# Fitting a nanobody to a helix and strand surface of a barnacle kinase

A surface that mixes greasy and charged side chains poses a double problem. A binder must cover the nonpolar parts closely, yet compensate any polar group that it takes away from water. The site here offered a helix bearing isoleucine, arginine and tryptophan, next to strands bearing valine, leucine and basic residues. It belonged to a non-specific serine/threonine protein kinase from the barnacle Amphibalanus amphitrite, and the sequence may represent only one domain.

Target: MAGLPDRLSAVPQKMLNVSATGATDPDQVLIDLQRELWSRGIVLKQKGYTLRGKVADPLGKAKMSFELEVCMIQSLNVVGIRRKRLEGDAWCYKRICEQVLRLAGQQTAV

Starting nanobody: QVQLQESGGGLVQAGGSLRLSCAASGNNISSYSMGWYRQAPGKEREFVAAIISSGITFYADSVKGRFTISRDNAKNTVYLQMNSLKPEDTAVYYCASDKSEYWGQGTQVTVSS

Folding the sequences together gives this model.
Amino acid sequence: MAGLPDRLSAVPQKMLNVSATGATDPDQVLIDLQRELWSRGIVLKQKGYTLRGKVADPLGKAKMSFELEVCMIQSLNVVGIRRKRLEGDAWCYKRICEQVLRLAGQQTAV
Amino acid sequence: QVQLQESGGGLVQAGGSLRLSCAASGNNISSYSMGWYRQAPGKEREFVAAIISSGITFYADSVKGRFTISRDNAKNTVYLQMNSLKPEDTAVYYCASDKSEYWGQGTQVTVSS
């Protein structure tokens, strides 16, 4: 089985490109990610616990595509968000990562 | 590559209602995530509402309680029911989908006071 299927994954503590949240409900994190990113103009396709998105300019031309995977971080017993750039501009990808990290920080507050 | 066609815009008085339609070409939209954005002259395009493949809906705060997004899989169409319209709702409305590459022409909604 190459790559993980669309079900909820669990990862060890030290994973590249995996941001910890303060949340314990992966389904709610998945919903919150979608609410936030759609509201910022990022259209998302969901397959299980993986979200695939494209960043487009105001005229709708795609500049970059990426994946976010909602997972569990076993060492911390919290939900994590794995980030992956698929294609396109690294600068746009960095901006998406900043949004995801801000959302992850909000999960630790209220 | 799915094509989206917006329709249903028009001129309406404040307090009135309109229903926008977004018809998708091709296969059943039950697995699509679809949404609406709007752009007023001189402003950036802003989010209005979305319905994701699971059926969960999201709304901008400015339209909550007034607008309803829904999906009719048999007609391959997503709707935006807009009630209690205000002049600030005046904009070109665009639909979007995870299966579409481009914004269309949109449909103009004009709300007069």
């Amino acid at each position: 089985m190459a790559g993980l299927p669309d079900r909820l994954s669990a990862v060890p503590q030290k994973m590249l490109n995996v941001s910890a949240t303060g949340a314990t409900d992966p389904d709610q994190v998945l919903i919150d990610l979608q609410r936030e990113l759609w509201s910022r103009g990022i259209v998302l396709k969901q397959k299980g616990y993986t979200l695939r998105g494209k960043v487009a300019d105001p005229l709708g031309k795609a500049k970059m595509s990426f994946e976010l995977e909602v997972c569990m971080i076993q060492s911390l017993n919290v939900v994590g968000i794995r980030r992956k750039r698929l294609e396109g501009d690294a600068w746009c990808y960095k901006r998406i990562c900043e949004q995801v990290l801000r959302l992850a920080g909000q999960q630790t507050a209220v | 590559q799915v094509q989206l066609q917006e329709s249903g815009g028009g001129l309406v008085q404040a307090g009135g209602s309109l229903r926008l339609s977004c018809a998708a070409s091709g296969n059943n939209i039950s697995s699509y995530s679809m949404g609406w954005y709007r752009q007023a002259p001189g402003k950036e395009r802003e989010f209005v509402a979305a319905i994701i493949s699971s059926g969960i809906t999201f709304y901008a705060d400015s339209v909550k309680g007034r607008f309803t997004i829904s999906r009719d899989n048999a007609k391959n169409t997503v709707y935006l029911q807009m009630n209690s319209l205000k002049p600030e709702d005046t904009a070109v409305y665009y639909c979007a989908s995870d299966k579409s590459e481009y914004w269309g022409q949109g449909t103009q909604v004009t709300v007069s006071s």

Residues are numbered sequentially along each chain, without an antibody numbering scheme. All structures and binding outcomes were computed, and none was measured. Each candidate was built from the baseline, the best design up to that point, and compared with it. Substitutions always refer to the nanobody.

## 1. A96→Q

A96→Q was predicted to be very harmful. This CDR3 alanine had only grazed target V43, and with glutamine no reliable binding arrangement emerged. A light contact need not mean spare room: the longer, polar side chain may have crowded a nonpolar spot.

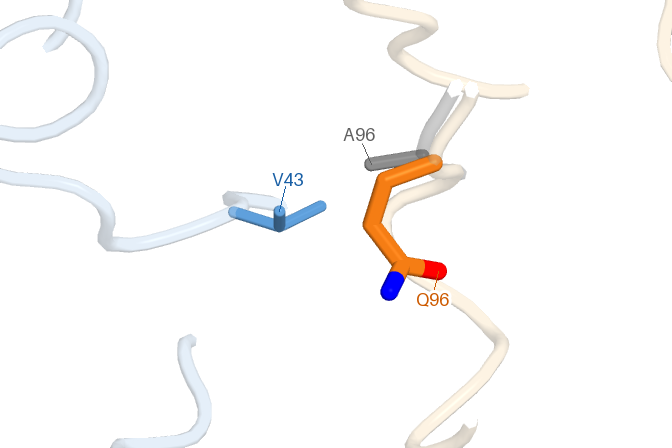
A96→Q is shown near target V43, with the old side chain gray, the new one orange and target residues blue. In every panel, a dashed line is a polar contact in that particular model; only those that persist from model to model count as bonds in the text.

## 2. S31→N and S33→G

With S31→N and S33→G in CDR1, the modelled interface improved, and this candidate became the baseline. Binder position 31 made no lasting contact before or after. Binder S33 had rested against target W38, whereas glycine only brushed it, and binder D98 gained contact with target L44. Removing a side chain may have let the loops settle closer, although neither substitution was tested alone.

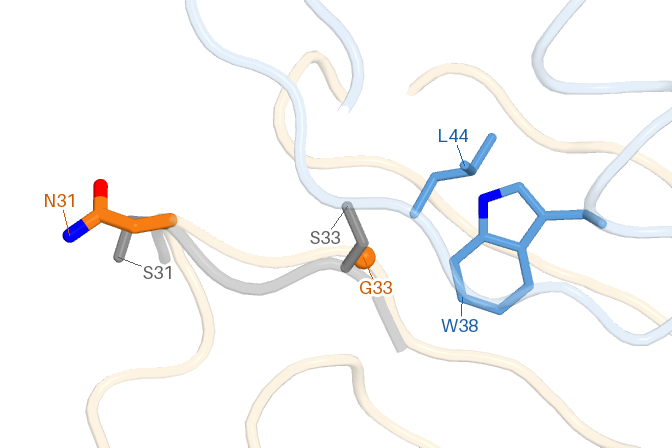
S33→G and S31→N are shown with target W38 and L44.

## 3. Y32→W

Y32→W brought a large predicted loss. The CDR1 tyrosine had no consistent target contact, yet the tryptophan variant could not be placed with confidence. The contacts did not explain this, though the larger ring may have disturbed the loop.

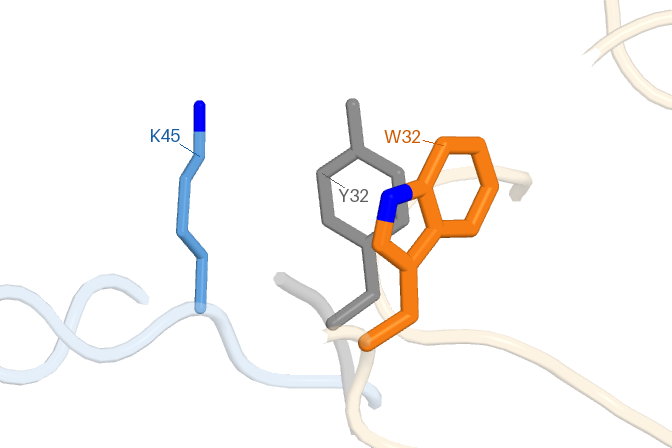
Y32→W is shown with target K45.

## 4. I52→P and S97→P

Together, I52→P and S97→P were predicted to destabilize the complex severely. Binder I52 in CDR2 had lain against target Q34 and W38, while S97 in CDR3 skimmed target V43. No dependable pose remained. Proline restricts the backbone and removes an amide hydrogen, so either substitution could have distorted its loop.

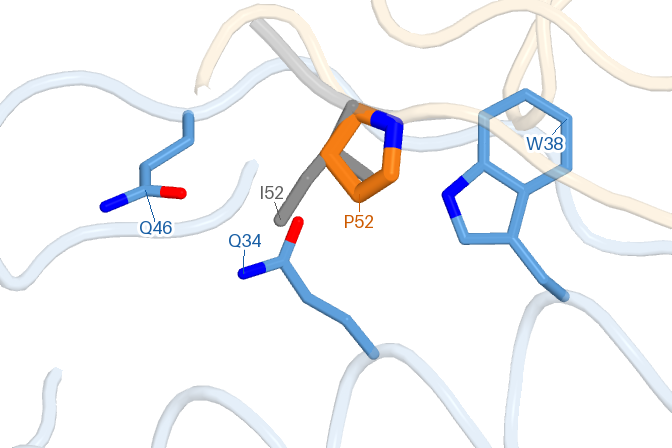
I52→P is shown with target Q34, W38 and Q46.

## 5. I52→S and D98→E

The modelled interface deteriorated sharply with I52→S and D98→E, leaving the binding arrangement uncertain. Serine removed much of the nonpolar surface that had met target Q34 and W38. Glutamate kept the charge of binder D98, which had contacted target L44 and K45, but extended it farther out. Either change could have been responsible.

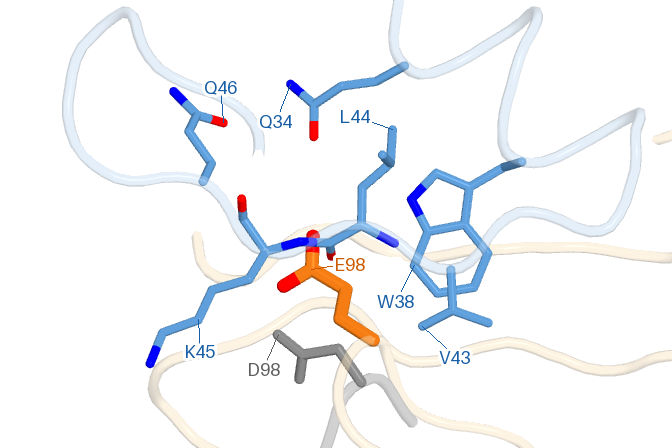
D98→E is shown with target Q34, W38 and V43 through Q46.

## 6. F58→N

On its own, F58→N gave a large predicted loss. The CDR2 phenylalanine had covered target I31, Q34 and R35 on the helix, and the asparagine variant found no convincing pose. A small amide probably could not replace a broad ring lying over isoleucine and the carbon chains of glutamine and arginine.

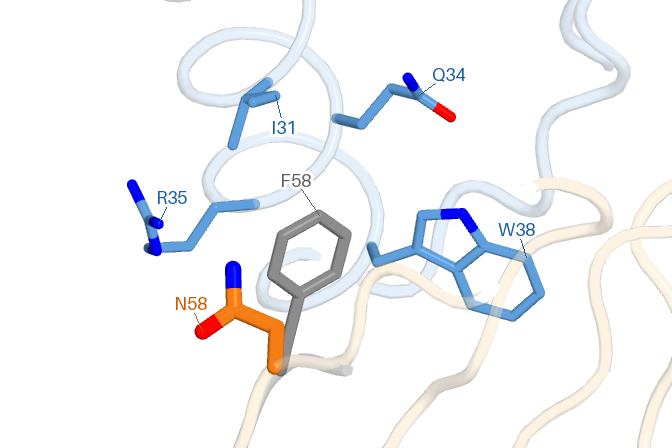
F58→N is shown with target I31, Q34, R35 and W38.

## 7. F58→E

F58→E was also predicted to be very harmful, with no trustworthy complex. An acid might seem a natural partner for target R35, but it came at the cost of the ring that also covered target I31 and Q34. Both polar replacements suggested that nonpolar coverage mattered more here than a possible charge pair.

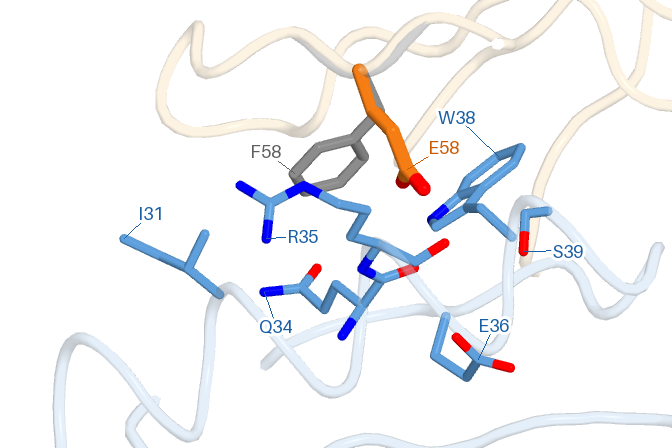
F58→E is shown with target helix residues including I31, R35 and W38.

## 8. G33→R and E101→F

A large predicted loss followed G33→R and E101→F. Binder G33 had lightly touched target W38, and E101 in CDR3 had just reached target G60. The variant could not be positioned reliably. Arginine may have overfilled the space beside the tryptophan, but the exchange of an acid for an aromatic ring could also have contributed.

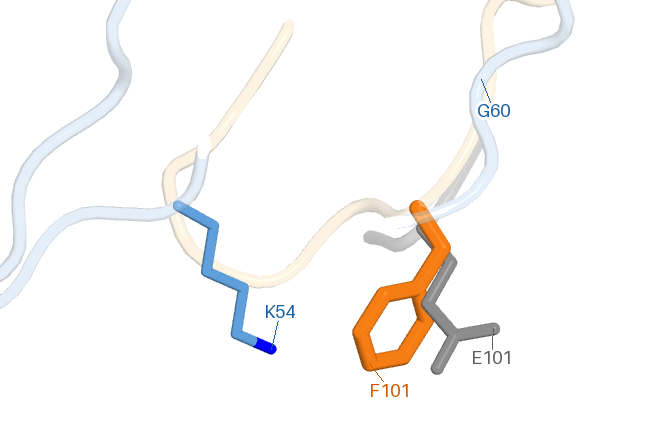
E101→F is shown with target K54 and G60.

## 9. S97→N

S97→N was predicted to destabilize the complex greatly. Serine had made only glancing contact with target V43, yet this modest enlargement left no credible pose. As with the neighboring binder A96, limited room was a plausible reason, as was a change in the shape of CDR3.

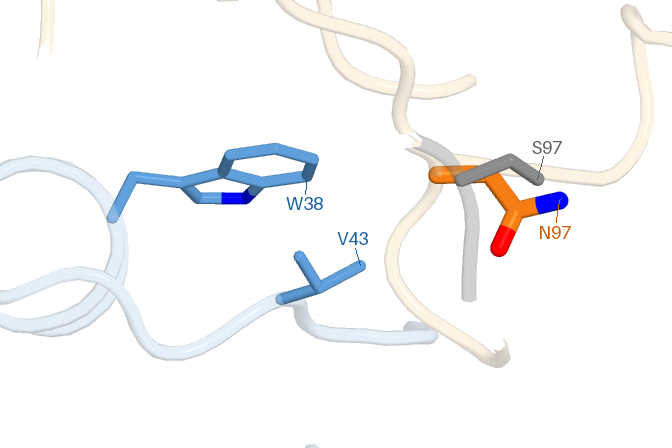
S97→N is shown with target W38 and V43.

## 10. D98→Y

D98→Y was predicted to be helpful and was carried into the baseline. Aspartate had contacted target L44 and K45. Tyrosine kept these partners, reached target R52, G53 and K54, and formed a backbone hydrogen bond with K54. Its broad ring probably suited the carbon-rich stems of these strand residues.

Elsewhere, binder W103 gained contact with target A56 and P58, and binder K99 no longer sat close to the like charge of target K45. The predicted gain may therefore have reflected a wider resettling of CDR3.

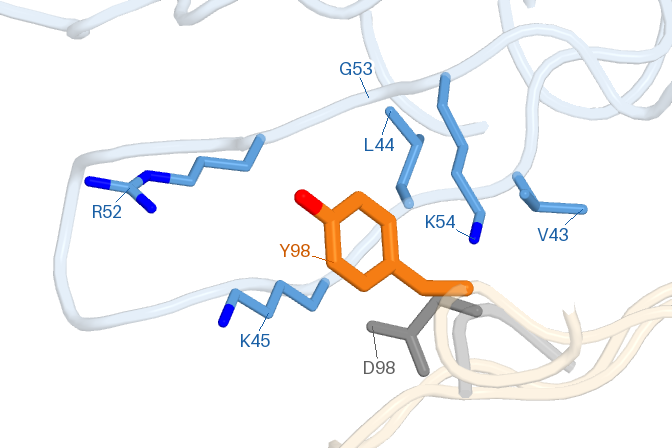
D98→Y is shown with target V43 through K45 and R52 through K54.

## 11. Y32→D and I56→S

Combining Y32→D with I56→S made the modelled interface deteriorate badly. In this baseline, binder Y32 leaned on target K45, and I56 in CDR2 met target I31. The pair removed an aromatic contact and an isoleucine pairing at once, and no secure pose was found. Their separate costs could not be told apart.

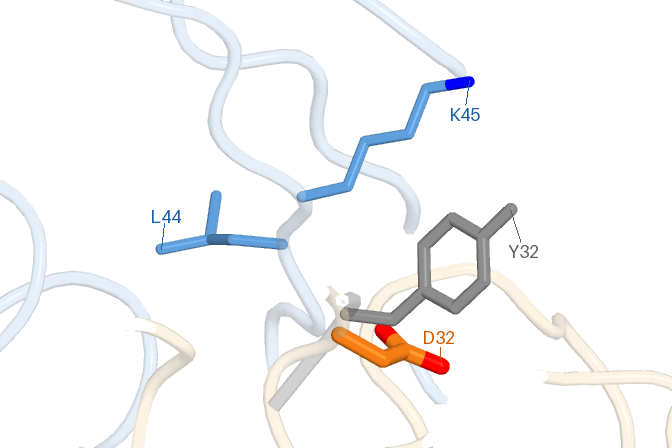
Y32→D is shown with target L44 and K45.

## 12. G35→D and S100→P

G35→D with S100→P was predicted to be highly harmful, and the complex became ill defined. Binder G35 in CDR1 had sat at the edge of target W38, where aspartate may have buried a charge. Binder S100 in CDR3 had formed a backbone hydrogen bond with target K54, which proline could have disrupted.

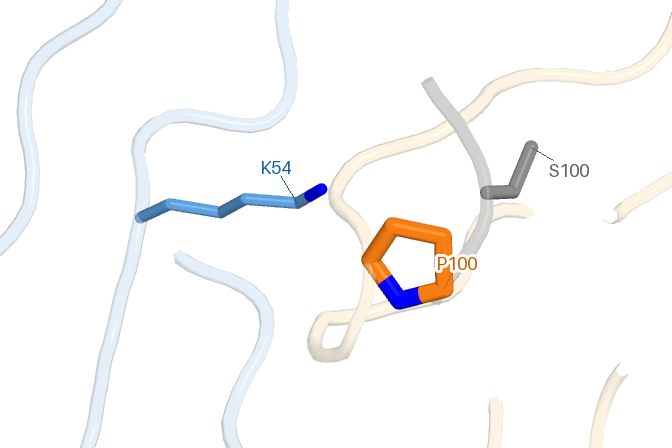
S100→P is shown with target K54.

## 13. Y32→D and K99→D

Y32→D and K99→D were predicted to stabilize the complex, and both entered the baseline. Binder position 32 exchanged its ring contact with target K45 for a salt bridge. Position 99, where lysine had only skimmed target K54, now lay against K45 and formed a salt bridge too. Binder Y37 gained contact with target W38, while binder I52 lost it.

Surrounding the target lysine with acids was a likely source of the predicted gain. Since Y32→D was accommodated here, suspicion for the loss in candidate 11 shifted toward I56→S, although the aspartate might have depended on its new partner.

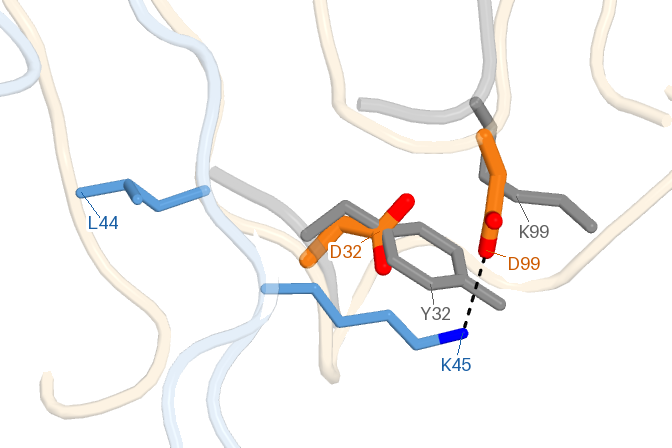
Y32→D and K99→D are shown with target L44 and K45.

## 14. Y98→N and D99→E

The pair Y98→N and D99→E was predicted to be harmless but no better, so the baseline stayed. Asparagine gave up the tyrosine's contacts with target G53 and K54, but lay against target V43, L44 and K45 and hydrogen-bonded to the backbone of target V43 and R52. Glutamate preserved the salt bridge to K45, and binder W103 gained a hydrogen bond to the backbone of target P58. Polar bonds apparently could make up for the lost ring.

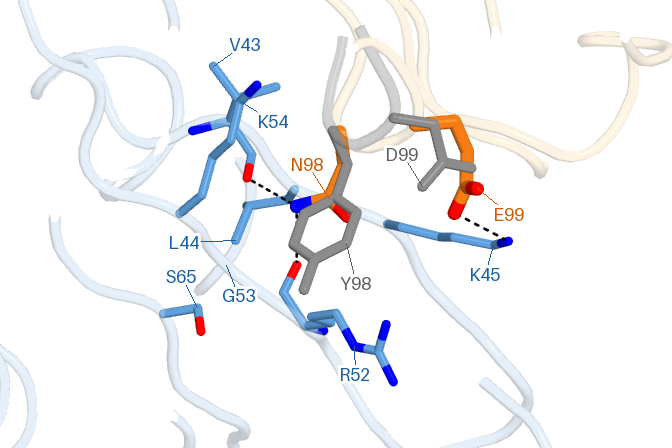
Y98→N and D99→E are shown with target residues including V43, K45, R52 and K54.

## 15. F58→V and Y102→L

F58→V and Y102→L produced a large predicted loss, with no well-supported pose. Binder F58 by now spanned target I31, Q34, R35 and W38, while Y102 in CDR3 had no stable contact. Valine, though nonpolar, was probably too short to cover that stretch. This fitted the earlier replacements of F58, but did not exclude an effect of the leucine.

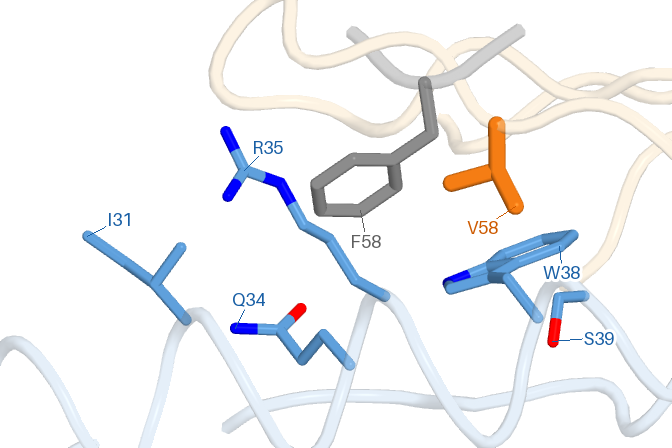
F58→V is shown with target I31, Q34, R35, W38 and S39.

## 16. G35→F and Y98→Q

The modelled interface deteriorated severely under G35→F and Y98→Q, and the binder's placement became unreliable. Phenylalanine added bulk where glycine had just met target W38. Glutamine replaced the tyrosine that stretched from target L44 and K45 to K54. Because another amide had been tolerated at binder position 98, crowding at position 35 was the likelier, though unproven, cause.

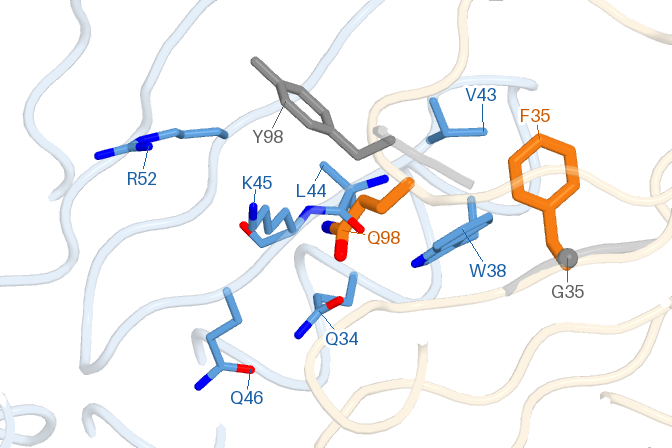
Y98→Q and G35→F are shown with target residues including W38, L44, K45 and R52.

## 17. G33→W and Y98→E

G33→W with Y98→E was predicted to be very harmful and yielded no dependable complex. In the baseline, binder G33 and target L44 shared a hydrogen bond between their backbones. Tryptophan may have blocked so close an approach, while glutamate removed the tyrosine's broad contact with the strands. Either could account for the result.

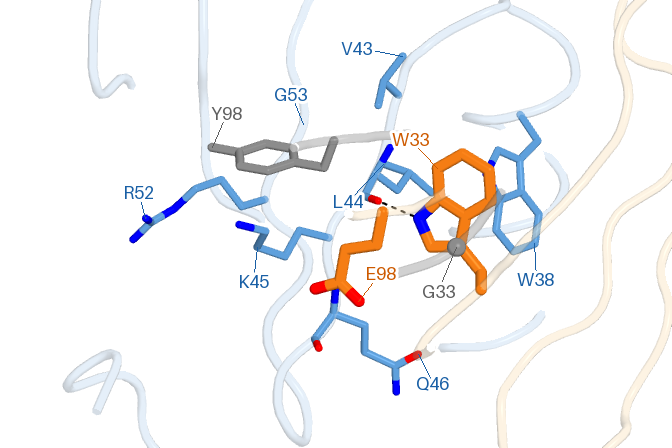
Y98→E and G33→W are shown with target residues including W38, L44, K45 and R52.

## 18. I56→S and D99→W

I56→S and D99→W led to a predicted loss, plain but not severe. Serine no longer held contact with target I31. Tryptophan still lay against target K45 but could not form the salt bridge, and binder F58 lost contact with target W38. Both the helix packing and the charge pairing thinned, so the cost could not be assigned to one substitution.

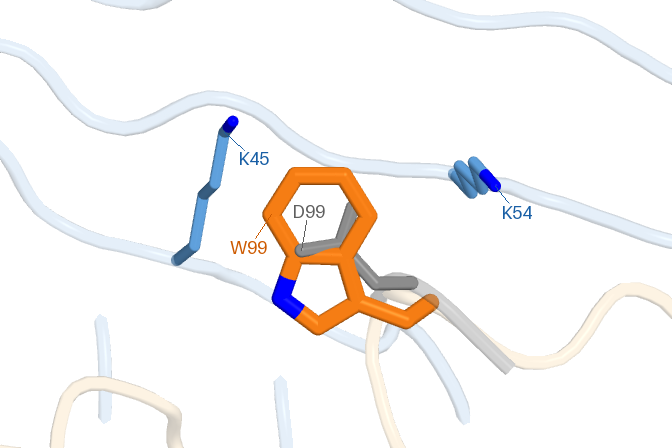
D99→W is shown with target K45 and K54.

## 19. M34→I and Y102→N

M34→I and Y102→N left the modelled interface about as good as before and were not kept. Binder position 34 in CDR1 grazed target W38 with either side chain, and position 102 stayed without a lasting partner. Binder I52 regained contact with W38 as binder Y37 lost it. The substituted side chains apparently contributed little directly to the interface.

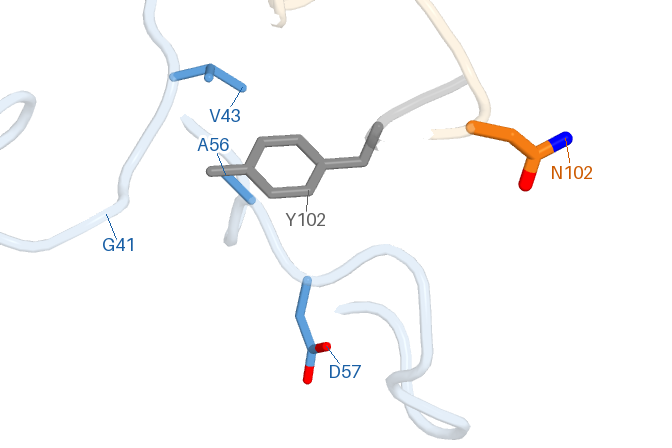
Y102→N is shown with target G41, V43, A56 and D57.

## The resulting design

The best design was candidate 13, which carried S31→N, Y32→D, S33→G, D98→Y and K99→D. Its interface was confidently modelled and represented a large predicted gain over the start.

Final nanobody: QVQLQESGGGLVQAGGSLRLSCAASGNNISNDGMGWYRQAPGKEREFVAAIISSGITFYADSVKGRFTISRDNAKNTVYLQMNSLKPEDTAVYYCASYDSEYWGQGTQVTVSS

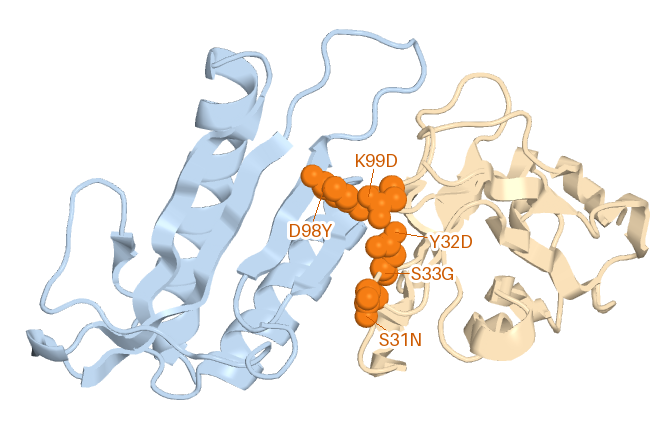
The whole final complex is shown with the target pale blue, the binder pale orange and the side chains that differ from the start as orange spheres.

## What this target wants from a binder

On the helix, the predictions favored broad nonpolar coverage. Binder Y37, F47, A50 and F58 surrounded target W38, with Y37 also hydrogen-bonding to its backbone, while binder I52 and I56 met target Q34 and I31. The clearest preference was for the ring of F58, which neither polar replacement could stand in for. The two isoleucines also seemed worth keeping, although each was changed only in pairs.

On the strands, the predictions favored acids beside target K45: aspartate at binder position 32, and aspartate or glutamate at 99. Position 98 did well with tyrosine reaching across the strands, or comparably with a hydrogen-bonding asparagine when paired with E99. Backbone hydrogen bonds from binder G33 to target L44, and from binder Y98 and S100 to target K54, completed this region, with binder W103 resting on target P58.

Between these regions, the predictions favored small residues: binder G33, G35, A96 and S97, with single-substitution evidence for the last two. They argued against added bulk at those positions, tryptophan at 32, polar replacements for F58 and, less certainly, prolines in the contacting loops.